The target is a CoA-binding domain-containing protein from Bacteroidota: MKKTTLVIGASLNESRYSNKAIRLLVENEINTLAIGIKEGEVSDVHICVEKELFENIDTVTLYINPIIQKGYYDYILSLKPVRVIFNPGTENNEFIEILKSNNILVEEACTLVLLSTNQYN

The starting binder is a 119-residue nanobody: EVQLVESGGGLVQPGGSLTLSCAASGFTGLLLFMAWYRQAPGKKRELVAGIAYNGRINYMDSVKGRFTISRDNAKNSVYLQMNSLRAEDTAVYYCATMLLDRGVLIDVWGQGTLVTVSS

This is the structural model for those sequences.
């Protein structure tokens, strides 16, 4: 089963790093799901605007600031991901401690850099 | 205008050493990733080494143990120490960066510096 990445904070704006992340994830043949504030598509990935009940999420990669993250704690925990990535500008010590206490791996890194350097998996 | 200026290339004998330098200027934001790429004649450009804002380093397999990347954030500079050079290391070496400014990415490339490893 291919590992699935959920992008939270997806954008339709092609210059945003979250948009480029979706495009590079798809280019690297990674199953990709997305949640953002505007519905649309990026590289045939539909951007959902609701907290969908996704299953088999390996990685959640965050593009939302710590204030917005507070509304996602329970949702992300319910997904039971293996790993959560905090991209630049999203670092949140409170959520990091919550994730670690639930045996979820935490990575403070740029998803684009990990993909570009073959360090994502 | 963002600029990357490379220096340090030249002609060196096999087994020799060179240090490449690259300075970034004319920008605001965060240099997410500073890297050296190389391109030999007739070959695709390939990532040699990179260093991320958080200190994470990557090397291509053929240079591990021979090359060392470092960055000086005060000077917005990245360095590549190349030791035990081989003829196969001959290429134009390019400095590159991913610059993040308020959520927007800008890819910036230098003009390249030639490294020739020859007897």
């Amino acid at each position: 089963m291919k590992k699935t990445t959920l992008v939270i904070g997806a954008s339709l704006n092609e210059s945003r790093y979250s948009n480029k992340a979706i495009r590079l994830l798809v280019e690297n043949e990674i199953n990709t799901l997305a949640i953002g504030i505007k519905e649309g598509e990026v590289s045939d990935v539909h951007i959902c605007v609701e907290k969908e009940l996704f299953e088999n999420i390996d990685t959640v990669t965050l593009y939302i600031n710590p204030i917005i993250q507070k509304g996602y704690y329970d949702y992300i925990l319910s997904l039971k991901p293996v790993r959560v990535i905090f991209n630049p500008g999203t670092e949140n010590n409170e959520f990091i401690e919550i994730l670690k206490s639930n045996n979820i791996l935490v990575e403070e890194a740029c998803t684009l850099v990990l993909l570009s350097t073959n360090q994502y998996n | 205008e963002v600029q990357l200026v490379e220096s340090g290339g030249g002609l060196v004998q096999p087994g020799g050493s060179l240090t490449l330098s690259c300075a970034a200027s004319g920008f605001t934001g965060l240099l997410l990733f500073m890297a050296w790429y190389r391109q030999a004649p007739g070959k695709k450009r390939e990532l040699v080494a990179g260093i991320a804002y958080n200190g994470r380093i990557n090397y291509m397999d053929s240079v591990k143990g021979r090359f060392t990347i470092s960055r000086d954030n005060a000077k917005n500079s990245v360095y590549l120490q190349m030791n035990s050079l081989r003829a196969e290391d001959t290429a134009v070496y390019y400095c590159a960066t991913m610059l993040l400014d308020r959520g927007v990415l800008i890819d910036v490339w230098g003009q390249g510096t030639l490294v020739t490893v020859s007897s």

The site on the target combines a loop and helix running from Ser15 to Lys20, a loop at Pro88, and a stretch from Glu107 to Gln119 that includes a strand and a short helix. The nanobody's CDR3 loop lies mainly along the first piece, while CDR1 and CDR2 cover the other two. Residues are numbered sequentially along each chain, without an antibody numbering scheme.

All structures and outcomes here are computed by comparing predicted complexes, and none is measured. Each round edits the best design so far, called the reference.

In round 1, Gly103Ile is predicted to be a far weaker binder than the starting design. The binder's Gly103, in CDR3, makes a backbone-to-backbone hydrogen bond with target Tyr17. With isoleucine there, the complex cannot be modelled reliably, so there are no new contacts to inspect. A side chain that branches so close to the backbone may interfere with the shape this loop needs.

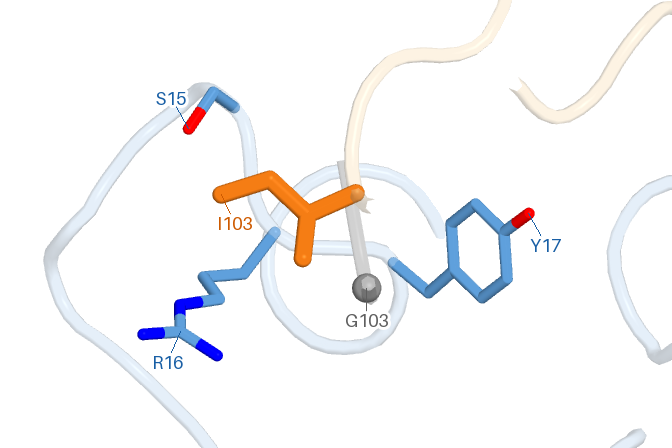
Gly103Ile, with the old residue in gray, the new side chain in orange, and target Ser15, Arg16 and Tyr17 in blue. The close-ups each come from a single predicted structure, whose polar contacts are dashed; the text follows the consensus of the predictions, so the two can differ.

The verdict on Asn58Tyr, in round 2, is improved predicted binding. This CDR2 position rests against target Thr117 both before and after the edit. The partner is the same, but an aromatic ring offers a broader surface than a small amide and may cover the threonine's methyl group better. Tyr58 becomes part of the reference.

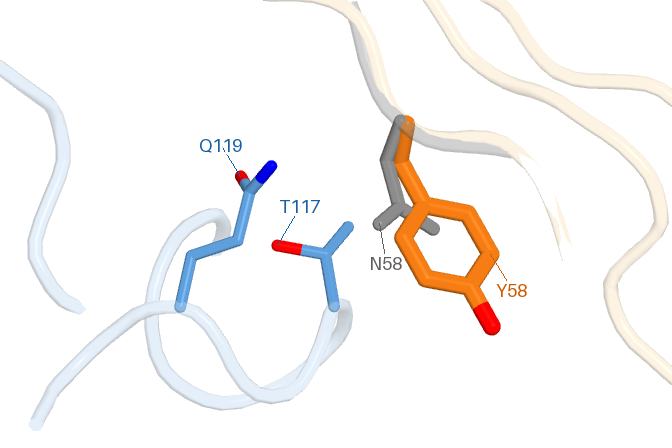
Asn58Tyr beside target Thr117 and Gln119.

The short version for round 3, Tyr53Trp: likely much worse binding. The binder's Tyr53, also in CDR2, lies against target Pro88, a common pairing of aromatic and proline rings. Tryptophan keeps that contact and reaches target Ala109 and Cys110, while binder Arg56 gains a hydrogen bond to target Gln119. These additions do not explain the loss, though the larger ring may fit awkwardly. The reference keeps its tyrosine.

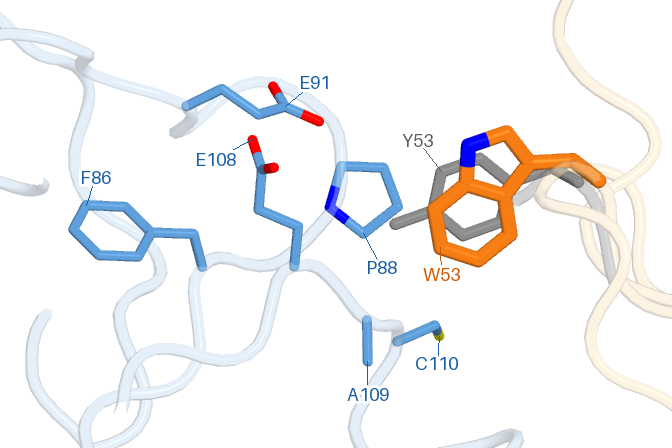
Tyr53Trp among target residues including Pro88, Ala109 and Cys110.

Round 4 combines Phe33Leu, Asp101Glu and Leu105Val, and the model says they greatly weaken the interface. In CDR1, Phe33 sits against target Val113 and Thr117, whereas leucine only grazes Val113. In CDR3, position 101 has no lasting contact either way, and position 105 keeps target Tyr17 but loses Lys20 and its backbone hydrogen bond with Ser15.

The whole nanobody also shifts, making some new contacts while CDR2 loses others with target Glu108, Leu114 and Thr117. No single edit can be blamed from this round, and none is kept.

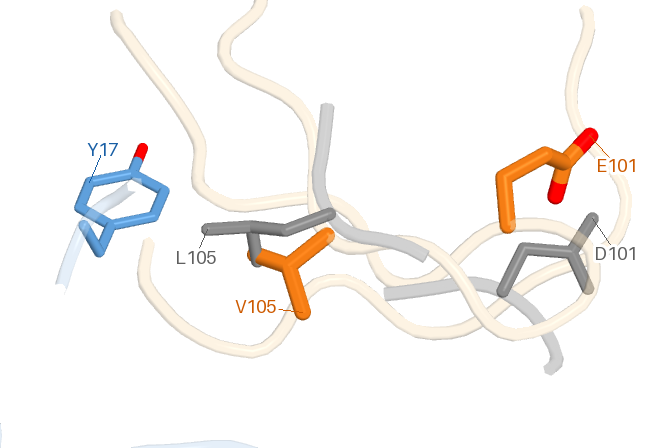
Leu105Val and Asp101Glu with target Tyr17, the old binder overlaid on the new pose.

Modelled in complex with the target, round 5's Met98Thr variant appears to be a much weaker binder. Met98 extends from CDR3 to target Leu112, and the shorter, more polar threonine finds no stable partner. A few contacts form elsewhere, and binder Leu47 loses target Thr117. The likely lesson is that position 98 needs enough nonpolar length to reach the helix, and methionine stays.

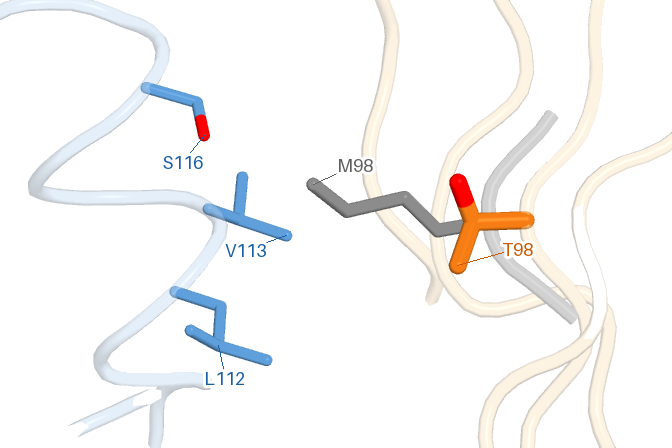
Met98Thr with target Leu112, Val113 and Ser116.

As a variant of the reference, round 6's Val104Thr is predicted to bind about equally well. The CDR3 valine leans on target Ser15, while threonine only brushes Ser15 and Arg16. The two side chains have similar shapes, and the snugness of this contact seems to matter little. The reference is unchanged.

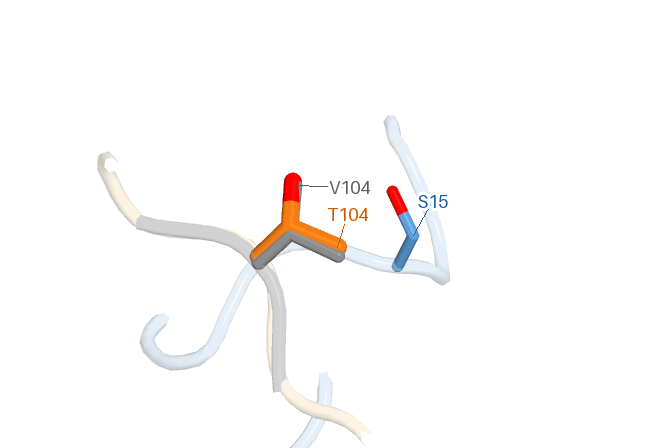
Val104Thr next to target Ser15.

For round 7, the verdict on Tyr53Ala, Arg102His and Leu105Val together is sharply reduced predicted binding. Alanine gives up the contact with target Pro88. Histidine preserves the hydrogen bond from the binder's backbone to target Arg16. Valine holds on to target Ser15, Tyr17 and Lys20, adding contact with Leu112 and a backbone hydrogen bond to Lys20. The missing ring at position 53 is the most visible loss, but this round does not isolate it. The set is dropped.

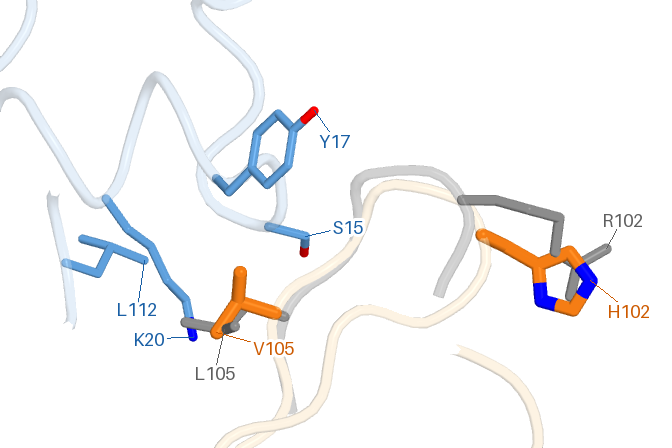
Leu105Val and Arg102His with target Ser15, Tyr17, Lys20 and Leu112.

The short version for Leu105Val alone, in round 8: likely better binding. Like leucine, valine pairs its backbone with target Ser15 and nestles against Tyr17 and Lys20. It also touches target Leu112 and makes a backbone hydrogen bond to Lys20, while binder Leu100 gains contact with target Pro88. The shorter side chain may let CDR3 settle closer.

Val105 joins the reference. This suggests that the losses in rounds 4 and 7 come from the accompanying edits, or from how the edits combine.

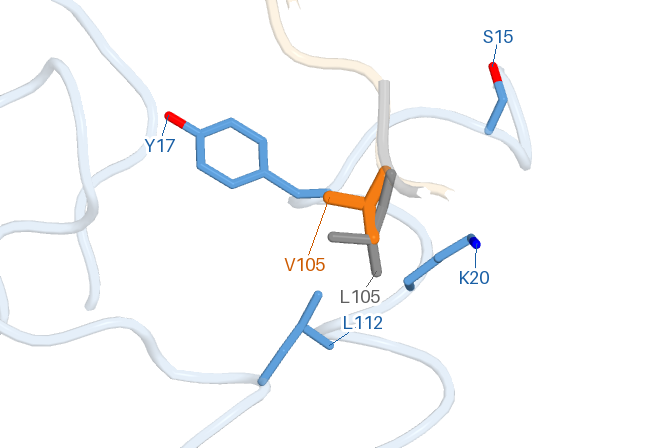
Leu105Val among target Ser15, Tyr17, Lys20 and Leu112.

In round 9, the model says Gly103Asp leaves the interface about as strong as before. Aspartate keeps the backbone bond with target Tyr17, lies against Arg16 and Tyr17, and forms a salt bridge with Arg16. Meanwhile, binder Arg102 loses its backbone hydrogen bond to that same arginine, so gain and loss may cancel. The edit is not adopted here, but it suggests that round 1's problem is isoleucine's shape or greasiness, since a side chain can fit.

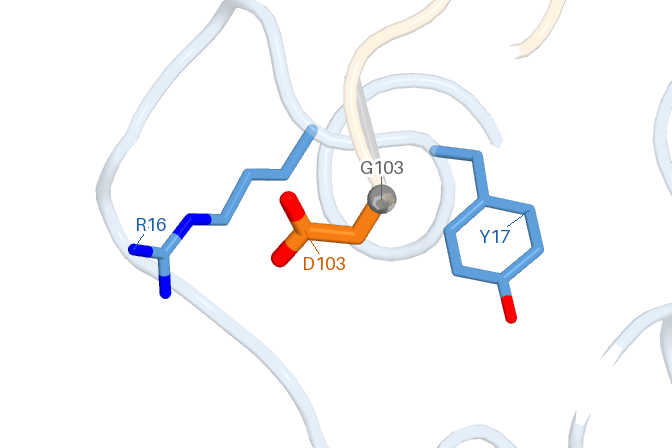
Gly103Asp with target Arg16 and Tyr17.

Modelled against the target, round 10's variant with Ile57Leu, Gly103Asp and Ile106Thr appears to be a stronger binder. Position 57 in CDR2 keeps its backbone hydrogen bond to target Gln119, and Asp103 makes the same trade at target Arg16 as before. In CDR3, Ile106 only skims target Lys20, and threonine makes no persistent contact.

Because Gly103Asp alone changes little, the gain presumably involves one or both of the other edits, possibly in concert with it. The contacts do not show how. All three enter the reference.

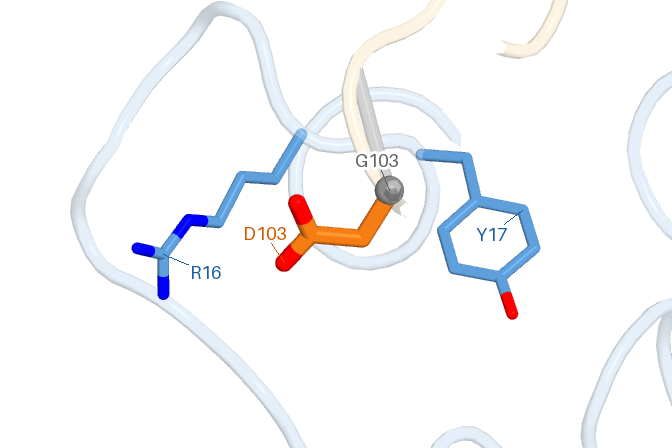
Gly103Asp in the round 10 variant, beside target Arg16 and Tyr17.

Round 11's Arg56Tyr is predicted to be a weaker binder than this reference. Arg56 in CDR2 forms a salt bridge with target Glu107 and lies along Leu114 and Gln119. Tyrosine offers Glu107 a hydrogen bond and keeps Leu114, but loses Gln119, and binder Met98 slips off target Leu112. A neutral hydroxyl is probably an incomplete substitute for a positive charge facing glutamate. Arginine stays.

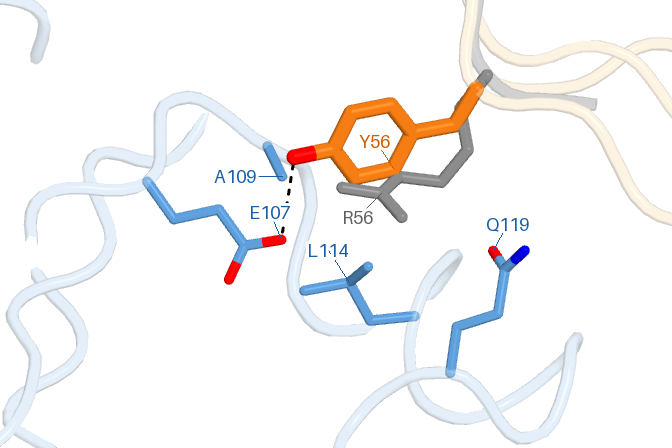
Arg56Tyr with target Glu107, Ala109, Leu114 and Gln119.

The verdict on Tyr53Phe, Val104Ala and Val105Tyr, in round 12, is reduced predicted binding. Phenylalanine still meets target Pro88, alanine hardly reaches target Ser15, and the tyrosine at 105 keeps valine's partners. Elsewhere, binder Met98 loses target Leu112 and Val113. A bulky ring at 105 could be displacing it, although the three edits cannot be separated. None is carried forward.

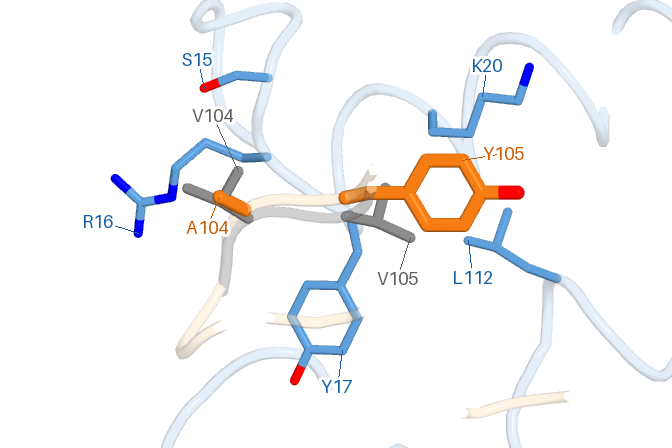
Val105Tyr and Val104Ala with target Ser15, Arg16, Tyr17, Lys20 and Leu112.

The short version for round 13, Tyr53Val: likely worse binding. Valine fails to maintain the tyrosine's contact with target Pro88, and binder Met98 loses target Val113. Taken with the tryptophan result, this suggests a size preference, with valine too short and a double ring too large. Tyr53 remains.

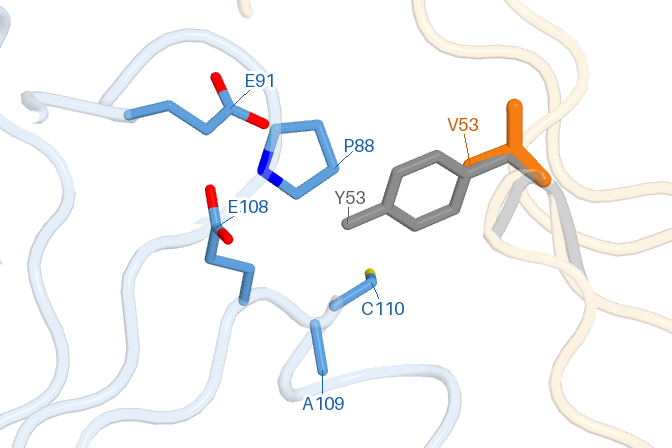
Tyr53Val with target residues including Pro88, Glu91 and Ala109.

Round 14 brings Ala52Thr, Arg56Asn and Val104Thr, which the model says weaken the interface severely. Threonine at 52 in CDR2 firms up a faint contact with target Val113, and threonine at 104 stays against target Ser15. Asparagine at 56 loses the salt bridge to target Glu107 along with the contacts to Leu114 and Gln119. Rounds 6 and 11 make the loss of arginine a plausible cause, but Ala52Thr is untested alone. The reference stands.

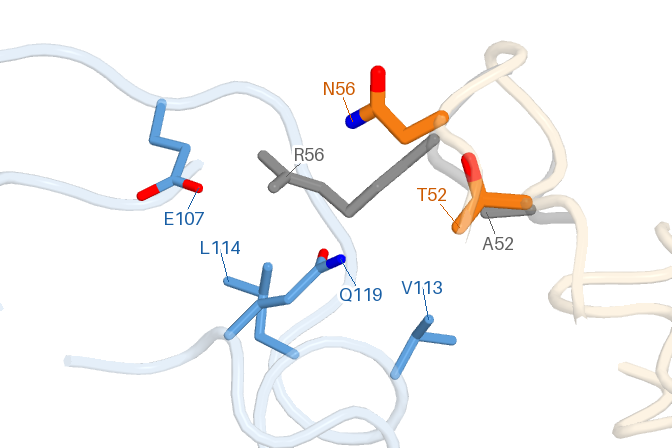
Arg56Asn and Ala52Thr with target Glu107, Val113, Leu114 and Gln119.

In the modelled complex, round 15's Phe33His variant seems to bind much as the reference does. Histidine keeps target Val113 but lets go of Thr117. Nearby, binder Leu30, Leu32 and Tyr53 pick up target Pro88, Cys110 and Ala109, respectively. A smaller, more polar ring appears tolerable, perhaps because its neighbours compensate. With no clear gain, Phe33 is retained.

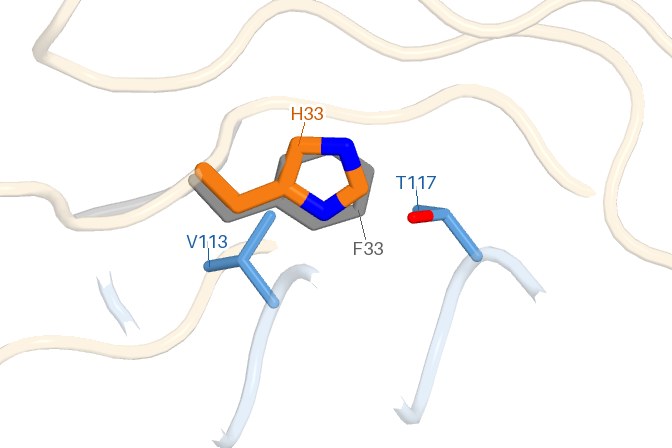
Phe33His beside target Val113 and Thr117.

In round 16, Leu32Phe is predicted to be a far weaker binder than the reference. Leu32 in CDR1 touches target Pro88, and phenylalanine extends that contact to Cys110 and Val113. Binder Tyr53 also gains a hydrogen bond to target Glu91. However, binder Arg56 and Leu57 both lose target Gln119, and binder Met98 loses target Leu112. The ring may act as a wedge, gaining local contacts while loosening others, and the edit is dropped.

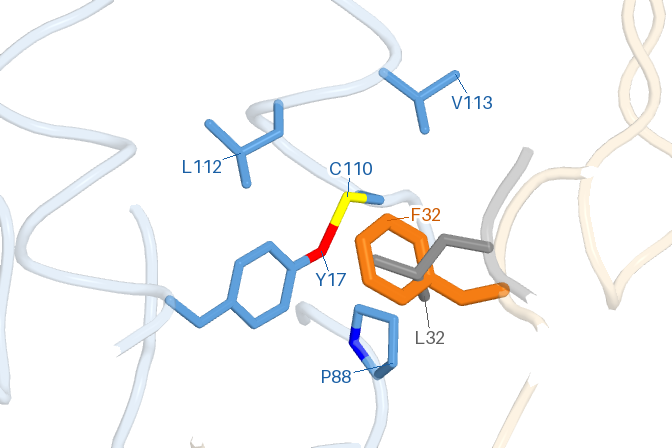
Leu32Phe with target residues including Pro88, Cys110 and Val113.

The best design overall is the one from round 10: EVQLVESGGGLVQPGGSLTLSCAASGFTGLLLFMAWYRQAPGKKRELVAGIAYNGRLYYMDSVKGRFTISRDNAKNSVYLQMNSLRAEDTAVYYCATMLLDRDVVTDVWGQGTLVTVSS

It carries Ile57Leu, Asn58Tyr, Gly103Asp, Leu105Val and Ile106Thr. Its interface is modelled with confidence, and it is predicted to bind far better than the starting design.

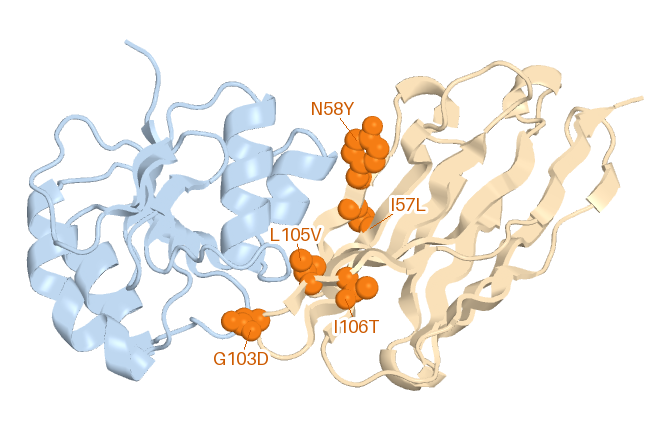
The whole final complex, with the target in pale blue, the binder in pale orange and side chains that differ from the start as orange spheres.

Against this target, the predictions favor a CDR2 with a long, positive side chain at 56 for target Glu107, tyrosine at 53 for target Pro88, and tyrosine at 58 for target Thr117. Hydrogen bonds from binder Asn54 and the backbone of Leu57 tie that loop to target Glu108 and Gln119. In CDR1, they favor leucine at 32 and a ring at 33, either phenylalanine or histidine, over target Val113.

In CDR3, the favored design reaches target Leu112 and Val113 with Met98, touches target Tyr17 and Pro88 with Leu100, and pairs Asp107 with target Lys20. Its backbone bonds to target Tyr17 and Ser15 through position 103, where glycine or aspartate serves, and a compact valine at 105. Position 104 accepts valine or threonine.

The predictions argue against isoleucine at binder position 103, threonine at 98, removing the charge at 56, and removing the ring at 53. They also disfavor extra bulk at 32 and 53, where larger side chains touch more of the target yet are expected to bind much less well.